Shaping a minibinder against the RNA polymerase subunit RPABC3

A binder that settles on an exposed protein sheet must cover greasy side chains while compensating the neighboring polar groups for the water they lose. The site considered here, on RPABC3, a subunit shared by eukaryotic RNA polymerases I, II and III, posed this problem with a mix of aromatic, aliphatic and charged residues.

Target sequence: MAGVLFEDIFNVKDMDPEGKKFDRVSRLHCESESFKMDLILDINSWLYPMELGDKFRLVLATTLREDGCPDSGEYNPMEHEGTRADSFEYVMYGKIYRIEGDEAHNEASRLSAYVSFGGLLMRLQGDANNLHGFEVDQHMYLLMKRLAF

Starting binder, 92 residues: LEVDFVVEVTDEDGNEEEIDVEVEDGMLVENVLFLLFTFTKKSGEEYFAMGEIDLDDDLNVLDKEARALDEDNPFKDSDLEMKIKDVDVEEN

Co-folded model of the target and the binder:
């Protein structure tokens, strides 16, 4: 909750629909379960293989600290020193470089947020209400954990 | 880590240009360097591009690929063909 910009469970609906761009990168086309978000996400598939139909939990956060505080090595005698990354399998750090509005005929405006994680790209698209706090030049962590059933 | 290179860009008509690039972002993962960079053609058109450079443990280039991105949709490739040339990778 604290320090979390967005969190949902996504389903991989398509992979590399236009063919692979680079051998070690897979481009996932995903839909969220809760918030009707569309996601296009590049991942290092050598490190973190994914398949069609996989589900995963995605967290976008401003800090790895579970209390949501900035990474200031502050006094912390009683809480936990672990980070939220401990619960996830794949982590990237990146920056929002573009946000576009998409004025629609229907009542809610949609936004598209574009993020670069060291050159791996992401687009998160959906209702603007779900993209509170997204601003150009904001840095974030992407945290991913595949859900096994 | 510092990386310099140029790109040879070929349009659909076969016109070729060699262009110095500006590296915007990068990530080294298990000897693979992923890059986001920009270049400007002589026409004045500016492009974003993605690159993948495979390195050995001594930072010698084993393989390289790049693709120019569409200006309006970065998840769509432009019609330009690209080759990475003259790669120089140094530790800092």
């Amino acid at each position: 909750m604290a320090g979390v910009l967005f969190e949902d469970i996504f389903n991989v609906k398509d992979m590399d629909p236009e063919g692979k761009k680079f051998d070690r990168v897979s481009r996932l086309h995903c839909e969220s379960e809760s918030f009707k978000m569309d996601l296009i996400l590049d991942i290092n598939s050598w490190l973190y293989p994914m398949e069609l139909g996989d589900k995963f939990r995605l967290v976008l956060a401003t800090t790895l600290r579970e209390d949501g505080c900035p990474d200031s090595g502050e006094y912390n005698p009683m809480e936990h020193e672990g980070t939220r990354a401990d619960s996830f399998e794949y982590v990237m750090y990146g920056k929002i470089y573009r946000i576009e509005g998409d004025e629609a005929h229907n009542e809610a405006s949609r936004l598209s947020a574009y993020v670069s994680f060291g050159g791996l790209l992401m687009r998160l698209q959906g209702d603007a209400n779900n993209l509170h706090g997204f601003e150009v030049d904001q840095h974030m962590y992407l945290l991913m954990k595949r859900l096994a059933f | 880590l510092e990386v310099d290179f140029v790109v040879e860009v070929t349009d659909e008509d076969g016109n070729e240009e060699e262009i110095d690039v500006e590296v915007e972002d990068g990530m080294l993962v298990e000897n693979v360097l992923f890059l986001l960079f920009t270049f400007t053609k002589k026409s004045g058109e500016e492009y974003f591009a993605m690159g993948e450079i495979d390195l050995d443990d001594d930072l010698n280039v084993l393989d390289k690929e790049a693709r120019a991105l569409d200006e309006d949709n970065p998840f769509k490739d432009s019609d330009l063909e690209m080759k990475i040339k003259d790669v120089d990778v140094e530790e800092n």

All structures and outcomes were computed, with each verdict coming from a predicted interface and none from an experiment. Each step mutated the incumbent, the best binder so far, and was compared with it.

The first step changed aspartate 25 to glutamine, valine 29 to leucine, glycine 51 to valine and arginine 67 to tryptophan, and it ranked worse. Binder Asp25 had hydrogen-bonded to target Ser116 and the Gly118 backbone, and binder Arg67 to the backbone of target Lys21. The variant could not be placed reliably, so no single mutation could be blamed.

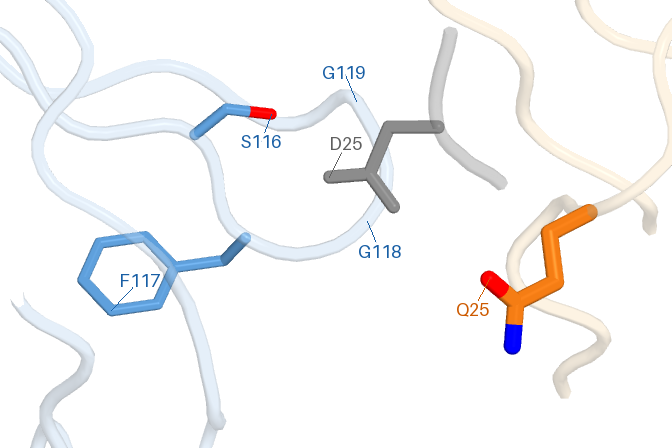
Aspartate 25 to glutamine, overlaid on the earlier pose near target Ser116 and Gly118, with the old side chain gray, the new orange and target residues blue. In every panel, a dashed line is a polar contact in that particular model; some don't hold up in repeat predictions, and the text doesn't count them.

Changing alanine 66 to methionine left the ranking about the same. Both side chains only grazed target Phe22, so the extra length apparently found little to cover. The incumbent stayed.

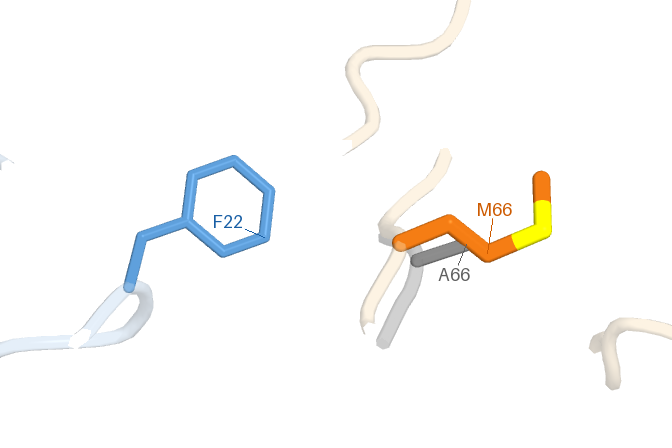
Alanine 66 to methionine beside target Phe22.

Glutamate 71 to valine was favored by the calculation and became the incumbent. The glutamate had hardly reached target Arg98, whereas the valine hydrogen-bonded to it through the backbone. Since the side chain took no part in that bond, the benefit may have come from how the loop sat.

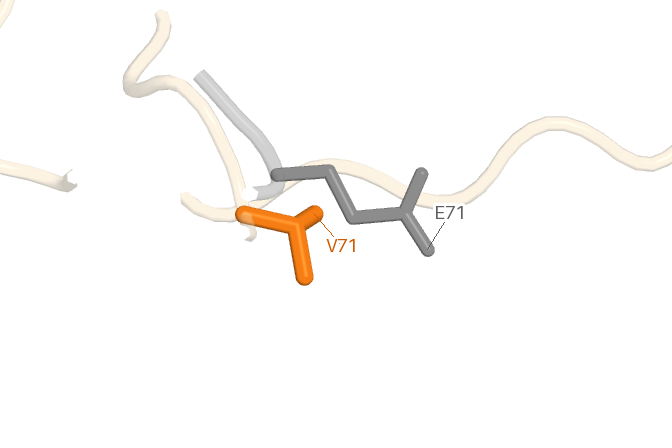
Glutamate 71 to valine, with no target residue near enough to draw.

Leucine 36 to phenylalanine ranked worse. The ring kept the leucine's contact with target Leu121 and also reached Tyr97 and Ser116. Elsewhere, however, binder Glu52 lost a salt bridge to target Arg24 and binder Arg67 left target Phe22, suggesting that the added bulk had a cost across the interface.

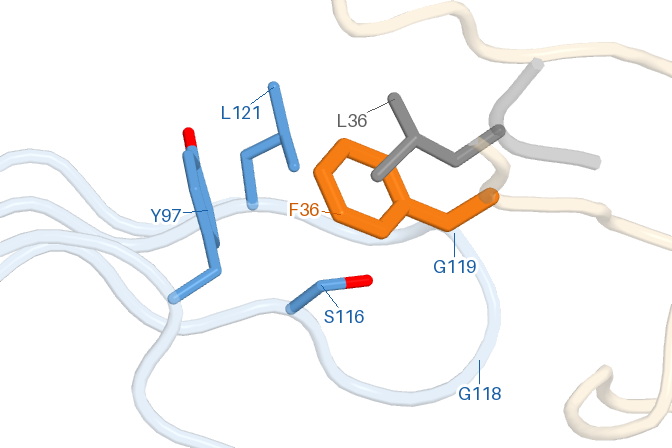
Leucine 36 to phenylalanine among target Tyr97, Ser116 and Leu121.

The next step, arginine 67 to valine with leucine 69 to histidine, made no real difference and was not kept. The arginine had rested on target Lys21 and Phe22, which valine only brushed, while position 69 remained at the fringe of target Leu121. The arginine's packing seemed dispensable.

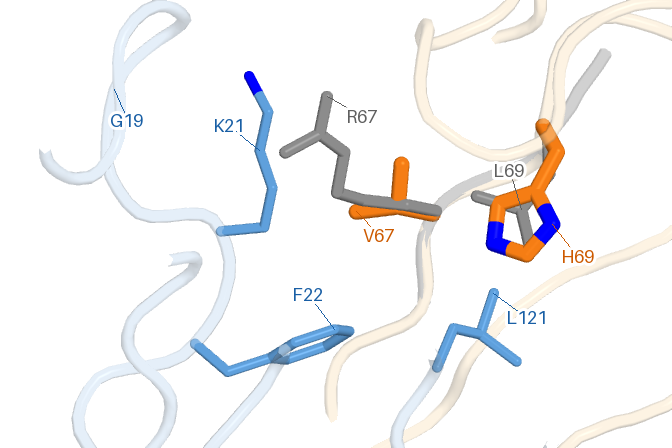
Arginine 67 to valine and leucine 69 to histidine near target Lys21, Phe22 and Leu121.

Phenylalanine 34 to leucine, aspartate 72 to alanine, phenylalanine 75 to valine and aspartate 77 to lysine together ranked far worse, with no dependable pose. Binder Phe34 had covered target Arg24, Val25 and Leu120, and binder Phe75 had lain among target Arg27, Ile40, Tyr114, Leu121, Met122 and Arg123. Losing both rings plausibly outweighed any relief of the repulsion between binder Asp77 and target Glu18.

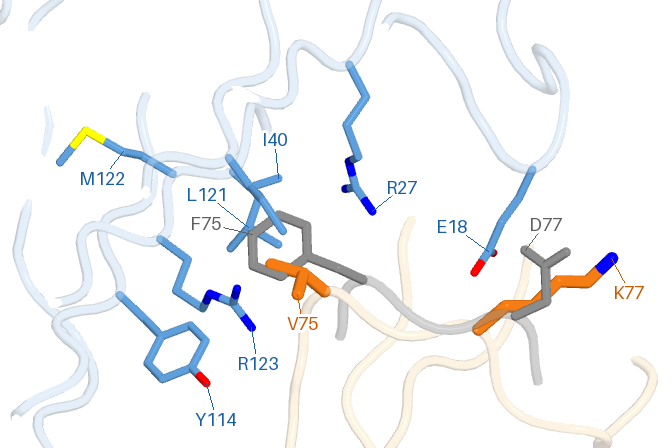
Phenylalanine 75 to valine and aspartate 77 to lysine near target Glu18, Ile40, Tyr114 and Leu121.

A step combining valine 29 to histidine, leucine 36 to asparagine, methionine 50 to arginine and glutamate 52 to leucine was disfavored. Binder His29 and Asn36 found hydrogen bonds to target Asn44 and Ser116, respectively, but binder Asp25 lost its hold on target Ser116 and Gly118. The new Arg50 paired with target Asp42 while crowding the like-charged Arg27, and binder Leu52 could not salt-bridge to target Arg24. The new polar contacts apparently did not repay the losses.

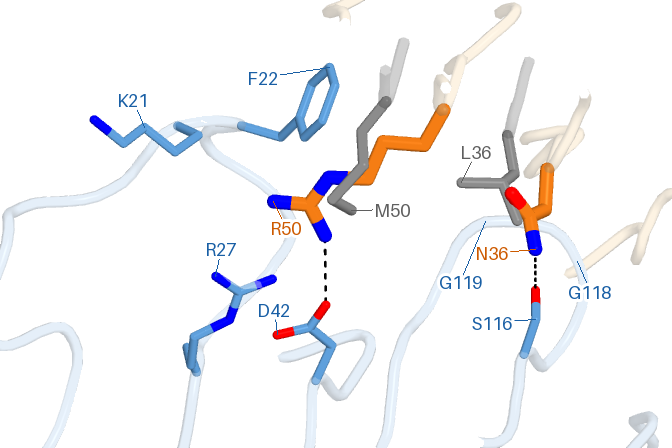
Methionine 50 to arginine and leucine 36 to asparagine near target Arg27, Asp42 and Ser116.

Phenylalanine 34 to tyrosine ranked worse. The ring still covered target Val25 and Leu120, and its hydroxyl bonded to Asn44, but it no longer rested on target Arg24, which also lost its salt bridge to binder Glu52. The hydroxyl may have shifted a well-seated ring.

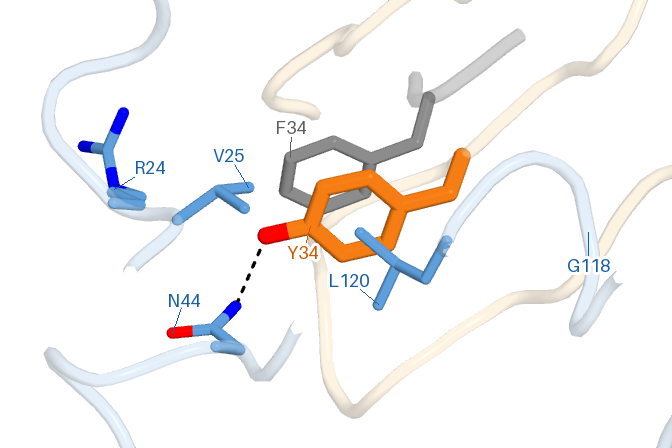
Phenylalanine 34 to tyrosine near target Arg24, Val25, Asn44 and Leu120.

The calculation disfavored the combination of glutamate 30 to glutamine, leucine 36 to aspartate, alanine 66 to valine and leucine 69 to methionine, and gave it no reliable placement. Only binder Leu36 had made substantial contact, against target Leu121. Putting a charge beside that hydrocarbon was a likely cause, though not an isolated one.

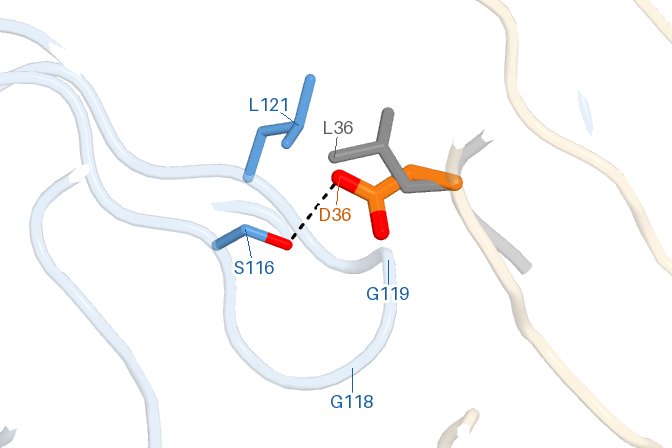
Leucine 36 to aspartate near target Ser116 and Leu121.

Methionine 50 to glutamine with valine 87 to leucine ranked far better, and both mutations entered the incumbent. Methionine had simply leaned on target Phe22. Glutamine kept that contact, reached Leu121 and hydrogen-bonded to target Arg27, Asp42 and the Gly119 backbone. A neutral amide both donates and accepts hydrogen bonds, which suits a spot between opposite charges. Binder Glu52 also traded its salt bridge for bonds to the backbone of target Asp23 and Arg24. Position 87 made no lasting contact, so the glutamine was the likelier source of the gain, although it was not tested alone.

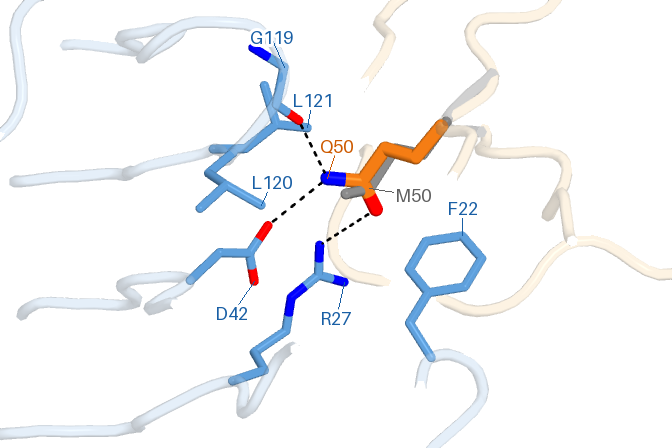
Methionine 50 to glutamine among target Phe22, Arg27, Asp42 and Gly119.

Phenylalanine 48 to leucine, glutamate 52 to leucine, proline 74 to lysine and phenylalanine 75 to aspartate were strongly disfavored as a set. Binder Leu48 still met target Tyr97, but position 52 lost its hydrogen bonds to the target backbone. Positions 74 and 75, both now charged, came away from the patch around target Tyr114 and Leu121.

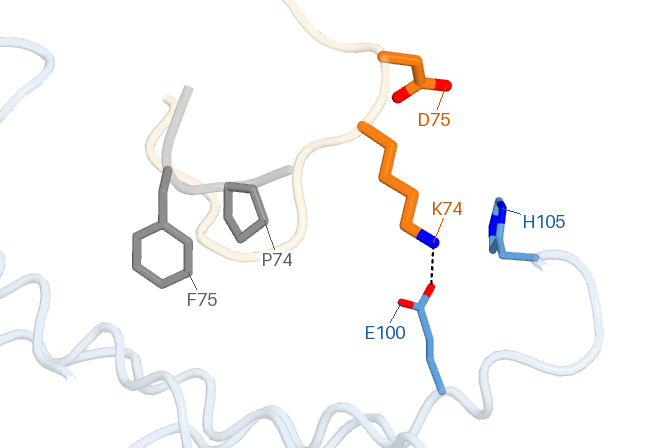
Phenylalanine 75 to aspartate and proline 74 to lysine, with the old binder overlaid on the new pose, near target Glu100 and His105.

Glutamine 50 to lysine with glutamate 52 to aspartate ranked far worse, leaving the pose uncertain. Lysine cannot accept a hydrogen bond from target Arg27 and would repel it, while the shorter aspartate might not reach the backbone of target Asp23 and Arg24. Either could have been responsible.

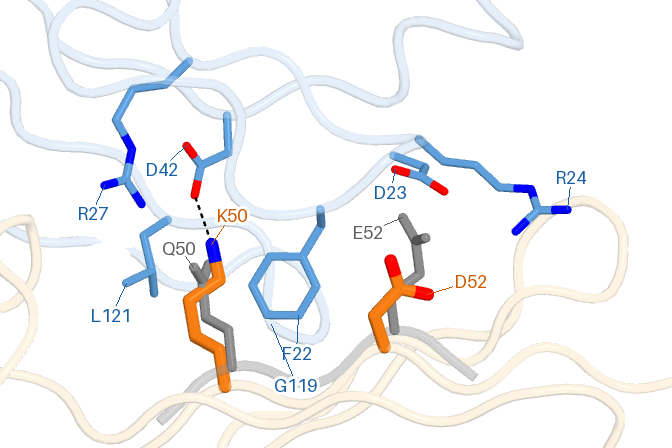
Glutamine 50 to lysine and glutamate 52 to aspartate near target Asp23, Arg24, Arg27 and Asp42.

Changing glutamate 65 to leucine and proline 74 to valine was also strongly disfavored. Binder Leu65 stayed on target Phe22 but gave up the salt bridge to Lys21. Binder Val74 kept target Leu121 but lost Tyr114, and removing the proline may have loosened the loop carrying binder Phe75.

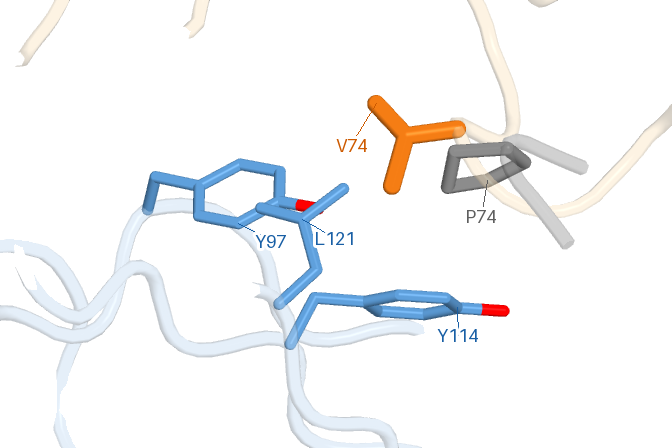
Proline 74 to valine near target Tyr97, Tyr114 and Leu121.

Phenylalanine 34 to asparagine ranked far worse. The small amide touched target Leu120 but no longer Val25, and binder Met27 and Leu36 lost packing as well. Taken with the tyrosine result, this suggested a preference for a large, wholly nonpolar side chain.

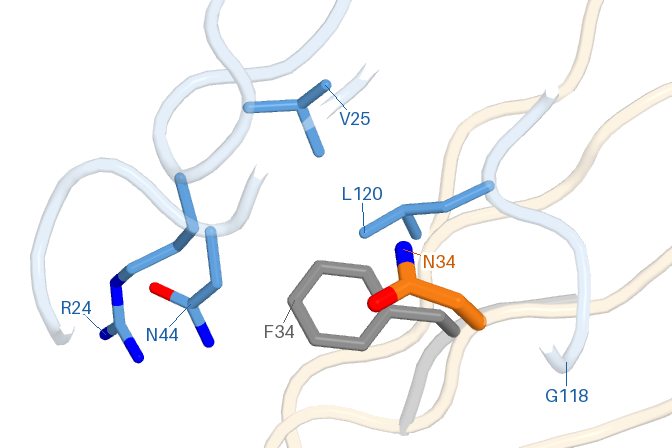
Phenylalanine 34 to asparagine near target Val25 and Leu120.

Valine 32 to tyrosine with leucine 35 to histidine scarcely moved the ranking and was set aside. Tyrosine lay on target Arg24 as valine had, and position 35 still only skimmed target Gly118 and Gly119. Both positions appeared tolerant.

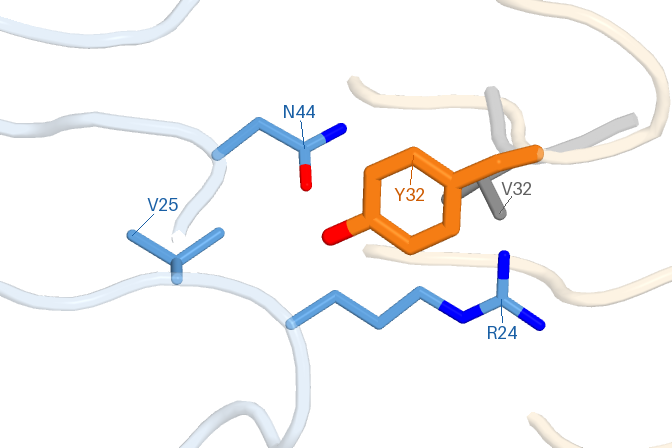
Valine 32 to tyrosine near target Arg24, Val25 and Asn44.

Phenylalanine 48 to leucine, arginine 67 to isoleucine, proline 74 to phenylalanine and phenylalanine 75 to aspartate together ranked level with the incumbent, which stayed. Binder Leu48 kept target Tyr97, while binder Ile67 made little contact. The new Phe74 took over target Ile40, Tyr114, Leu121 and Arg123, and binder Asp75 formed a salt bridge with that arginine. Since the same mutations at 48 and 75 had appeared in a strongly disfavored variant, it seemed that the patch needed a ring but could accept it from either 74 or 75.

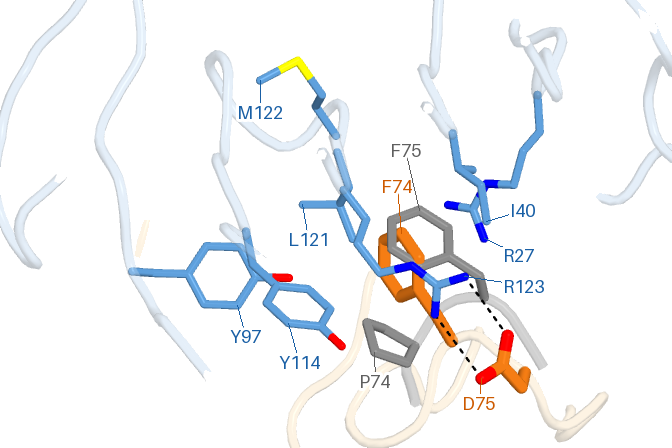
Proline 74 to phenylalanine and phenylalanine 75 to aspartate near target Ile40, Tyr114, Leu121 and Arg123.

Leucine 36 to phenylalanine, glutamate 65 to leucine, arginine 67 to valine and valine 71 to phenylalanine ranked better together and were carried forward. Binder Phe36 again spread from target Leu121 to Tyr97 and Ser116. Binder Leu65 and Val67 offered nonpolar surface to target Phe22, sacrificing a salt bridge to Lys21 but removing a positive charge near Arg27. Binder Phe71 retained the backbone bond to target Arg98. Phe36 had been disfavored alone in an earlier incumbent, so its effect may have depended on context, and no one mutation could take the credit.

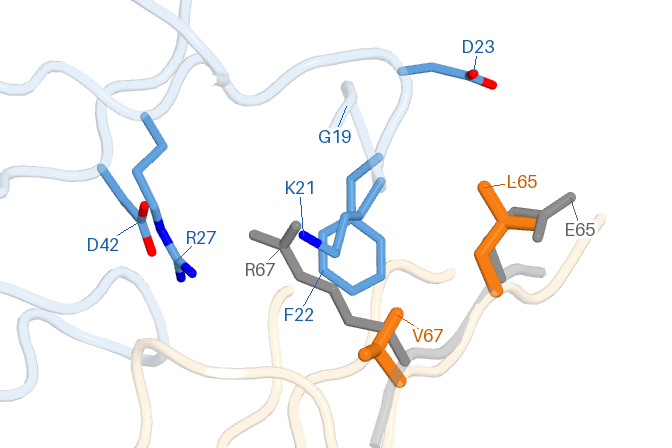
Arginine 67 to valine and glutamate 65 to leucine near target Lys21, Phe22 and Arg27.

This design was the best overall and ranked far better than the start, with a confidently predicted interface. It carried Phe36, Gln50, Leu65, Val67, Phe71 and Leu87.

Final binder: LEVDFVVEVTDEDGNEEEIDVEVEDGMLVENVLFLFFTFTKKSGEEYFAQGEIDLDDDLNVLDKLAVALDFDNPFKDSDLEMKIKDLDVEEN

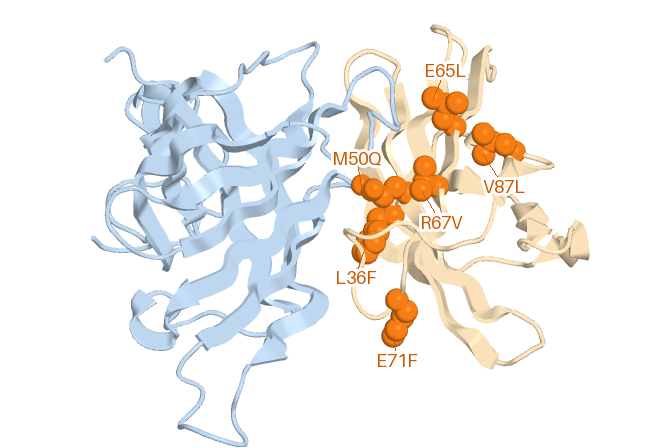
The final complex, with the target pale blue, the binder pale orange and side chains that differ from the start as orange spheres.

For this target, the predictions favored two aromatic anchors: phenylalanine at binder position 34, over target Val25 and Leu120, and another at 75, or possibly 74, on the patch around target Ile40, Tyr114 and Leu121. They favored a neutral amide at binder position 50, between target Arg27 and Asp42, with binder Glu52 reaching the backbone of target Asp23 and Arg24. Binder Asp25 and Met27 held the region around target Gly118, the backbone at 71 and 72 held target Arg98, and nonpolar side chains at 36, 65 and 67 suited the final design. The calculations argued against polar groups at 34 and against leaving both 74 and 75 without a ring. On the weaker evidence of combined mutations, they also disfavored a positive charge at 50, polar residues at 36 and replacement of Glu52.